Scientist: The target is an HTH lysR-type domain-containing protein from Campylobacterales, possibly just one domain of it.

Target: MNLKVKLWIENKNRNLIFGDGKNLILQYIDSTGSISETANKLSMSEDNILKHLRILEDNNSSEMVLKIQGLKKDSKASYVLTPEARMVLQTYQIYQYDINKFAQEKFKEIFKDFI

Starting nanobody, numbered sequentially: QVQLVESGGGLVQAGGSLRLSCAVSGRTFFLYSYGWFRQAPGKEREFVAGINGGTGVTYVADSAKGRFTISRDNAKNSVYLQMDSLKPEDTALYYCAARDLLRGGPFSYPDSWNYWGQGTQVTVSS

Here is the predicted structure of the unmutated complex.
């Protein structure tokens, strides 16, 4: 048996502000430098990617991506994560790691007789 | 500081397979992204594949898609590159690279990475 844990963060109005979906968006932008490649990887429209980023920006009162000319060899613009977005990624990965580790330990303890 | 040691290189016939390993030491493994690059003689260092150590999210270069698979094992602090259907054009020195999540830039650019191993030679004979 393999325990799976799903985490997300809501504001006071129970609106989703961060979770695995937005984390994947940030990771693909980081790895590819491209909104269009990120959209393709996630089978989403670019408008949807931008809407998710706006939610993050509104809730963090900071920009999450910057459009930069000349990062790629050609003339096309690239996108990079801001330092604030990188801190959000790191913080969420630490949180996921710690919660998953604790959950696995508790699963083995509580379900000992079933495994 | 992060230290990276590659292994698993060698001589293999075209169509064959190899599995490269990268042993990672020094820092918390899950807080870094890892990558494989390769450099053939007279050519620039070329991105092959990358992976986030914590989430396992991957990005594979077009030249490697369908043939190469990157993976990691957090318990062993190791990153792997499974290379199948090898071609003579895959002959190169293969490097493991790492960066923490605070370092920016696309995976395909070598300047996006700040820790490098010494490399392991892969030679594919025709």
């Amino acid at each position: 048996m393999n325990l799976k844990v799903k985490l997300w963060i809501e504001n006071k109005n129970r609106n989703l502000i961060f979770g695995d979906g937005k984390n994947l968006i940030l990771q693909y932008i980081d790895s590819t430098g491209s909104i269009s490649e990120t959209a393709n990887k996630l089978s989403m429209s670019e408008d949807n990617i931008l809407k998710h980023l706006r939610i993050l920006e509104d809730n963090n009162s900071s920009e999450m991506v910057l459009k930069i000319q000349g990062l790629k060899k050609d003339s096309k613009a690239s996108y990079v994560l801001t330092p604030e977005a990188r801190m959000v990624l790191q913080t969420y990965q630490i949180y996921q790691y710690d919660i998953n580790k604790f959950a696995q330990e508790k699963f083995k303890e509580i379900f000992k007789d079933f495994i | 500081q992060v230290q990276l040691v590659e292994s698993g290189g060698g001589l293999v016939q075209a169509g064959g397979s190899l599995r490269l390993s990268c042993a990672v030491s020094g820092r918390t493994f899950f807080l870094y992204s890892y990558g494989w690059f390769r450099q053939a003689p007279g050519k620039e260092r070329e991105f092959v594949a990358g992976i986030n150590g914590g989430t396992g999210v991957t990005y594979v270069a077009d030249s490697a898609k369908g043939r190469f698979t990157i993976s990691r094992d957090n318990a062993k602090n190791s990153v792997y590159l499974q290379m199948d259907s090898l071609k003579p054009e895959d002959t190169a020195l293969y490097y493991c690279a790492a960066r923490d999540l605070l370092r920016g830039g696309p995976f395909s650019y070598p300047d996006s990475w700040n820790y490098w191993g010494q490399g392991t030679q892969v030679t594919v004979s025709s």

All structures and outcomes here are computed, and none has been tested experimentally.

The first mutant is L31F, in CDR1, where the binder's leucine rests against target Ile94. Would it likely compromise the hold on the target?

Colleague: Yes, likely compromising it badly. No reliable pose emerges, perhaps because a rigid ring cannot fit where leucine does.

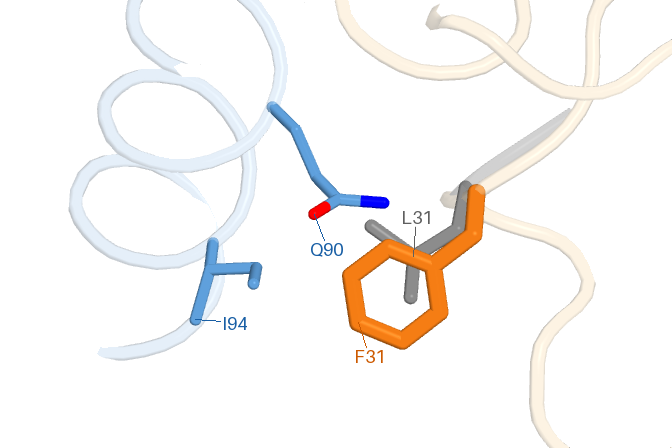
L31F overlaid on the earlier pose near Gln90 and Ile94, with the old side chain gray, the new one orange and target residues blue. Here and below, any dashes link polar atoms that lie close in one sampled model; some don't hold up in repeat predictions, and the text doesn't count them.

Scientist: Binder Phe30 lies against target Ile94 and Tyr97, and its backbone hydrogen-bonds to Gln93. What happens to binding with F30V?

Colleague: It likely drops sharply, with no dependable placement. Valine is probably too short to cover that hydrophobic patch.

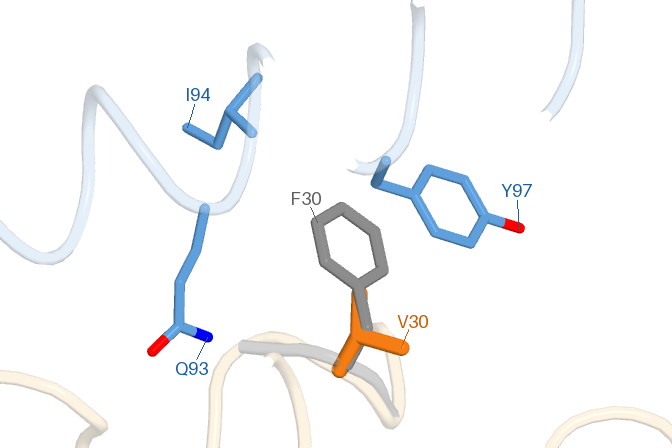
F30V overlaid on the earlier pose, beside target Gln93, Ile94 and Tyr97.

Scientist: In CDR3, Arg99 forms a salt bridge with target Asp30, close to the like-charged Arg86, and Pro106 touches target Thr32 and Leu71. Is R99F+P106E going to bind worse?

Colleague: Yes, it is predicted to be far worse, with no settled pose. Losing the salt bridge or putting a charge in proline's place could each be responsible.

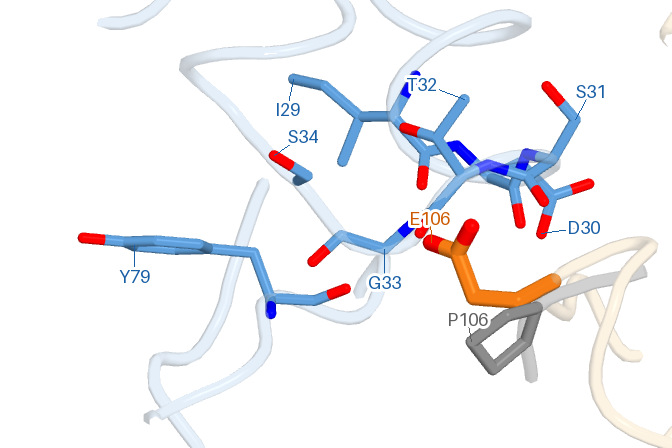
P106E overlaid on the earlier pose, near target Asp30, Ser31 and Thr32.

Scientist: Would N52Q+Y59D+G104Y likely weaken the hold? In CDR2, Asn52 hydrogen-bonds to target Gln27 and Gln93, while Tyr59 contacts Thr32 and Lys41 and bonds to Glu37. CDR3's Gly104 grazes target Asp30 and Arg86.

Colleague: Yes, likely by a lot, and the docking becomes uncertain. Aspartate might repel target Glu37, but the three replacements cannot be separated.

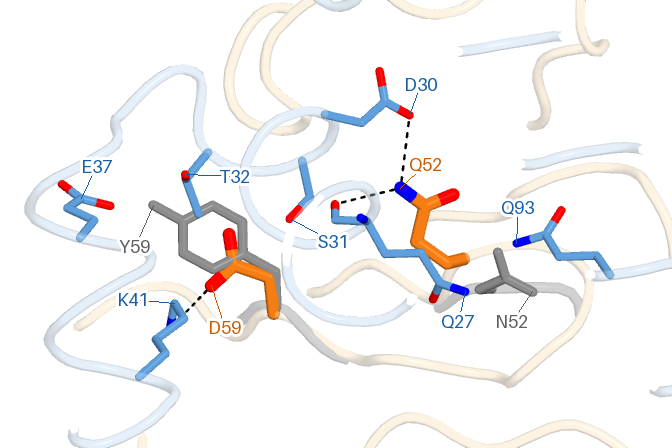
Y59D and N52Q with target Gln27, Glu37, Lys41 and Gln93.

Scientist: What happens with G54R+P106I? Gly54, in CDR2, only brushes target Gln93, and Pro106 meets Thr32 and Leu71.

Colleague: Binding likely falls steeply, and no trustworthy complex forms. Glycine and proline both shape loops, so either replacement might distort one.

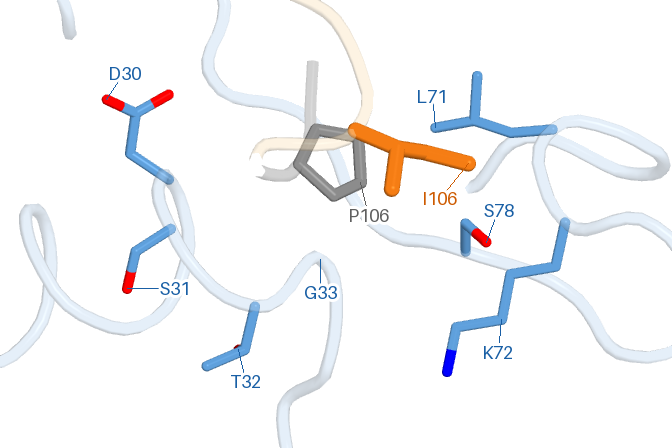
P106I overlaid on the earlier pose, near target Thr32, Leu71 and Lys72.

Scientist: Is L31V+G104L going to bind worse? Leu31 touches target Ile94, and Gly104 skims Asp30 and Arg86.

Colleague: Yes, far worse in the prediction, which cannot place it reliably. Valine may fall short of Ile94, or leucine may crowd the space around Gly104.

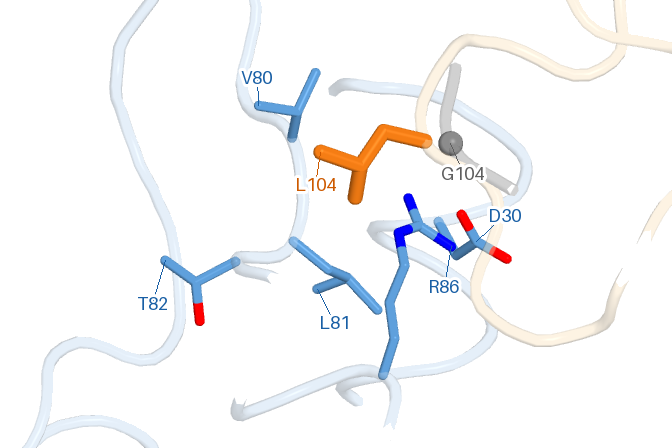
G104L overlaid on the earlier pose, near target Asp30, Val80 and Arg86.

Scientist: F30S+G104S+P106S replaces the ring against target Ile94 and Tyr97, the glycine near Arg86 and the proline against Leu71. Would that likely compromise the hold?

Colleague: Yes, probably severely, leaving no clear pose. Losing the ring could suffice, given F30V, though the other serines may contribute.

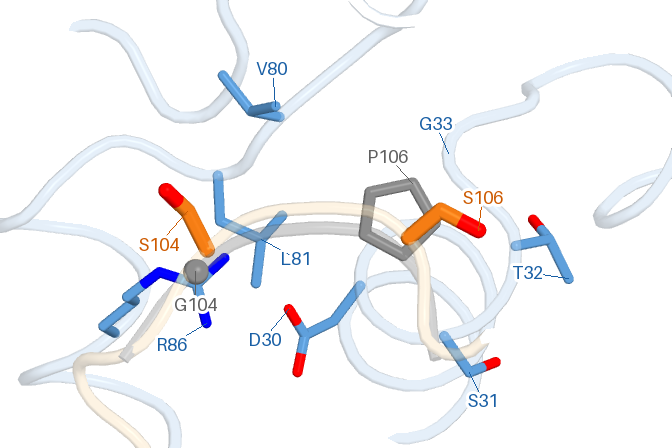
P106S and G104S overlaid on the earlier pose, near target Asp30, Thr32 and Arg86.

Scientist: CDR2's Thr58 lightly touches target Tyr28 and Lys41, while CDR3's Leu102 nestles against Arg86, Met87 and Gln90. What happens with T58V+L102V?

Colleague: Binding likely goes far down, without a credible pose. I suspect the shortened side chain at 102, which had more contact to lose, but it isn't isolated.

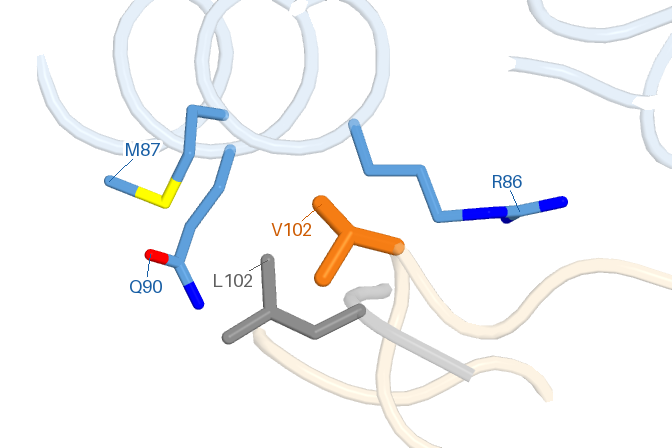
L102V overlaid on the earlier pose, beside target Arg86, Met87 and Gln90.

Scientist: Arg103, in CDR3, hydrogen-bonds through its backbone to target Arg86. Is R103T going to bind worse?

Colleague: No, it is predicted to bind better and becomes the running best. Thr103 keeps that bond, so the contacts don't explain the gain. Removing a positive charge near Arg86 may help.

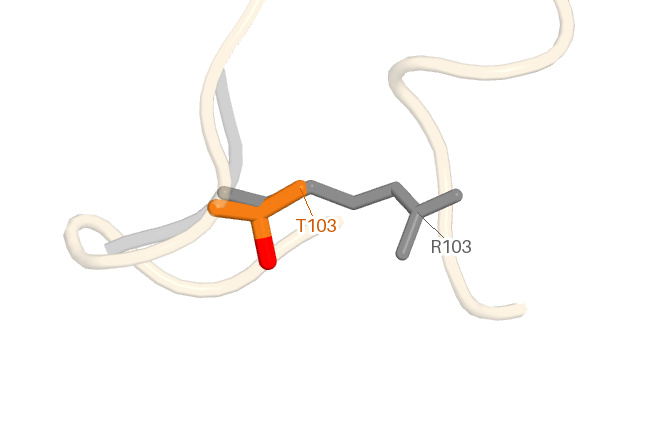
R103T, with no target residue close enough to be drawn.

Scientist: Would adding F30Y+N52Y+N114D likely loosen the hold? Phe30 meets target Gln93, Ile94 and Tyr97, Asn52 bonds to Gln27 and Gln93, and CDR3's Asn114 has no lasting contact.

Colleague: Unlikely; the hold would probably tighten, and all three carry forward. Tyr30 lies against the same three residues, without the backbone bond. Tyr52 rests on target Gln27 and Asp30, hydrogen-bonding to the former's backbone and to the latter. Asp114 makes no steady contact.

Elsewhere, binder Asp62 pairs with target Lys76, Pro106 reaches Val80 and Tyr109 settles against Lys72, while Tyr59 loses Glu37 and Lys41. Tyr52's combination of ring and hydroxyl plausibly helps, though the credit belongs to the set.

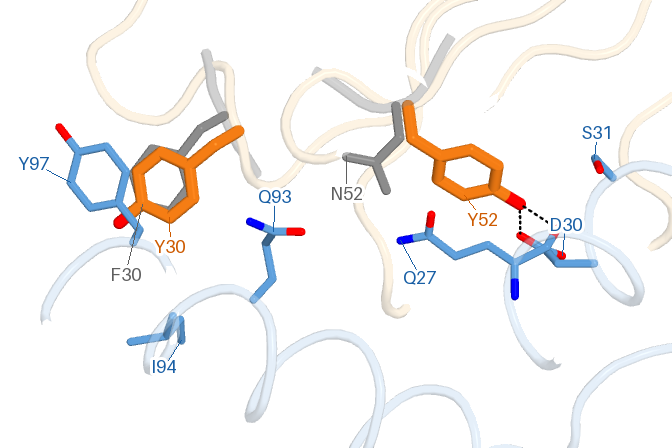
F30Y and N52Y with target Gln27, Asp30, Gln93, Ile94 and Tyr97.

Scientist: What happens with Y52D+P106G? Tyr52 engages target Gln27 and Asp30, and Pro106 now touches Leu71 and Val80.

Colleague: Binding likely plunges, and the pose becomes unreliable. Aspartate could repel target Asp30, while glycine could slacken CDR3.

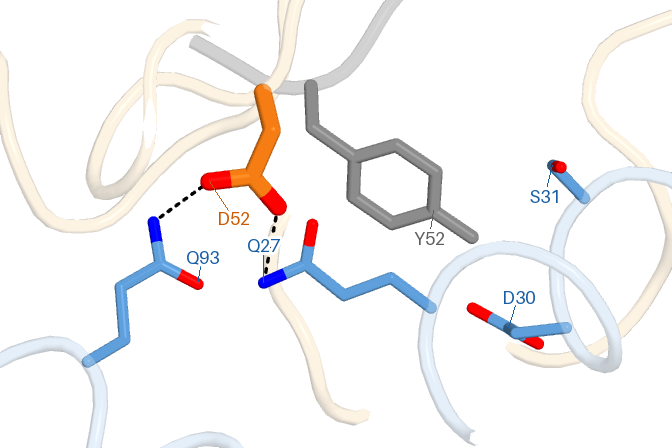
Y52D with target Gln27, Asp30, Ser31 and Gln93.

Scientist: Tyr109, in CDR3, leans on target Lys72. Is Y109Q going to bind worse?

Colleague: Yes, far worse by prediction. Gln109 merely grazes target Leu71. Binder Gly53, Pro106 and Phe107 gain contacts, but Tyr30 loses target Gln93, Tyr52 its bond to Gln27, and Asp62 its salt bridge. The ring may steady the whole binder against that target loop.

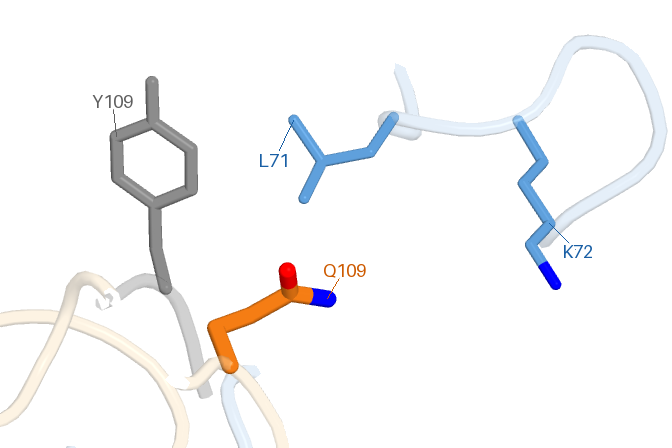
Y109Q beside target Leu71 and Lys72.

Scientist: Would Y59T+F107Y likely compromise the hold? Tyr59 touches target Ser31 and Thr32, and CDR3's Phe107 covers Asp30 and Ser31.

Colleague: Unlikely; it would probably tighten, making this the running best. Thr59 touches and hydrogen-bonds to target Ser31, while Tyr107 keeps the old ring's contacts. Binder Tyr109 shifts from Lys72 to Leu71, and the Asp62 salt bridge disappears. The new hydrogen bond may explain the gain, but neither replacement appears alone.

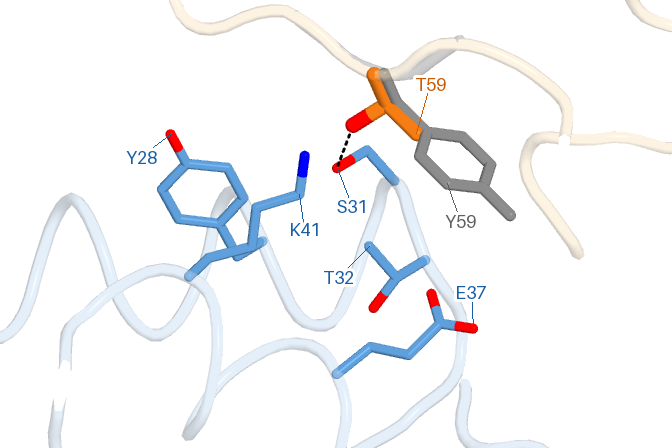
Y59T with target Tyr28, Ser31 and Thr32.

Scientist: What happens with L101D+L102S+T103R? In CDR3, Leu101 contacts target Gln90 and Gln93, Leu102 contacts Arg86, Met87 and Gln90, and the backbones of 101 and 103 bond to Arg86.

Colleague: Binding likely declines greatly, with no convincing pose. The starting design accommodates Arg103, so stripping two leucines from the target's helix seems the likelier cause.

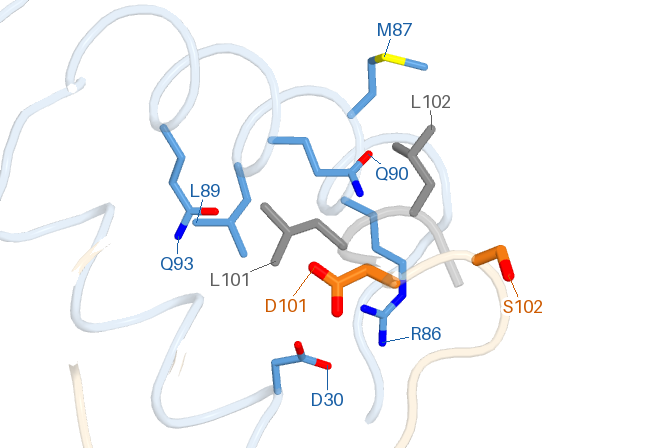
L101D and L102S with target Arg86, Met87, Gln90 and Gln93.

Scientist: Is T59S+L102F going to bind worse? Thr59 bonds to target Ser31, and Leu102 sits against Arg86, Met87 and Gln90.

Colleague: Yes, the prediction is far worse, with uncertain placement. Phenylalanine may be too bulky, or serine may miss threonine's methyl group.

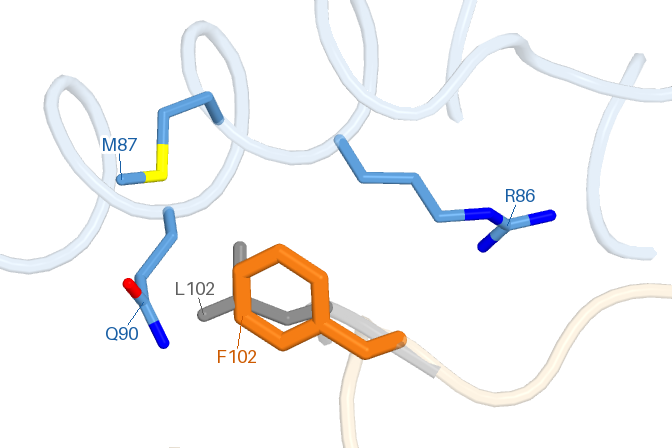
L102F beside target Arg86, Met87 and Gln90.

Scientist: Which design is best overall?

Colleague: The one carrying F30Y+N52Y+Y59T+R103T+F107Y+N114D. It is predicted to bind far better than the start, with a confidently modelled interface.

Its sequence: QVQLVESGGGLVQAGGSLRLSCAVSGRTFYLYSYGWFRQAPGKEREFVAGIYGGTGVTTVADSAKGRFTISRDNAKNSVYLQMDSLKPEDTALYYCAARDLLTGGPYSYPDSWDYWGQGTQVTVSS

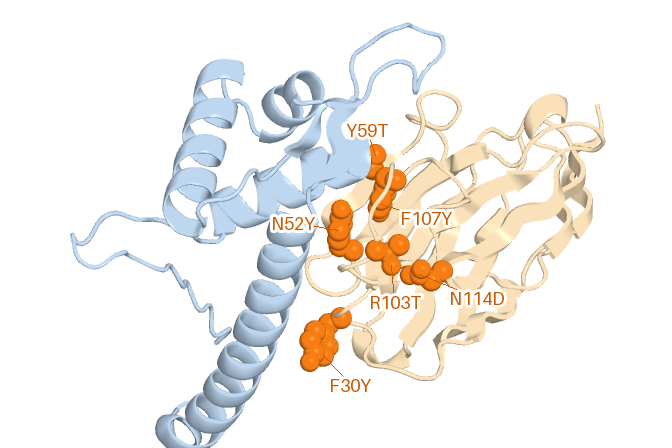
The final complex, with the target pale blue, the binder pale orange and side chains differing from the start as orange spheres.

Scientist: What does this target want from a binder?

Colleague: Along the target's helix from Arg86 to Tyr97, the predictions favor an aromatic ring at binder position 30, leucines at 31, 101 and 102, and threonine over arginine at 103. Around target Gln27 to Ser31, they favor hydrogen bonding from Tyr52, Thr55 and Thr59, cover from Val57 and Tyr107, and Arg99 pairing with target Asp30. Near target Leu71 and Val80, they favor Pro106 and the ring of Tyr109.

The clearest things to avoid are valine at 30, phenylalanine at 31 and glutamine at 109. Replacing Arg99, Leu101, Leu102, Gly104 or Pro106, or putting aspartate at 52 or 59, also looks risky, though that evidence comes only from combined replacements.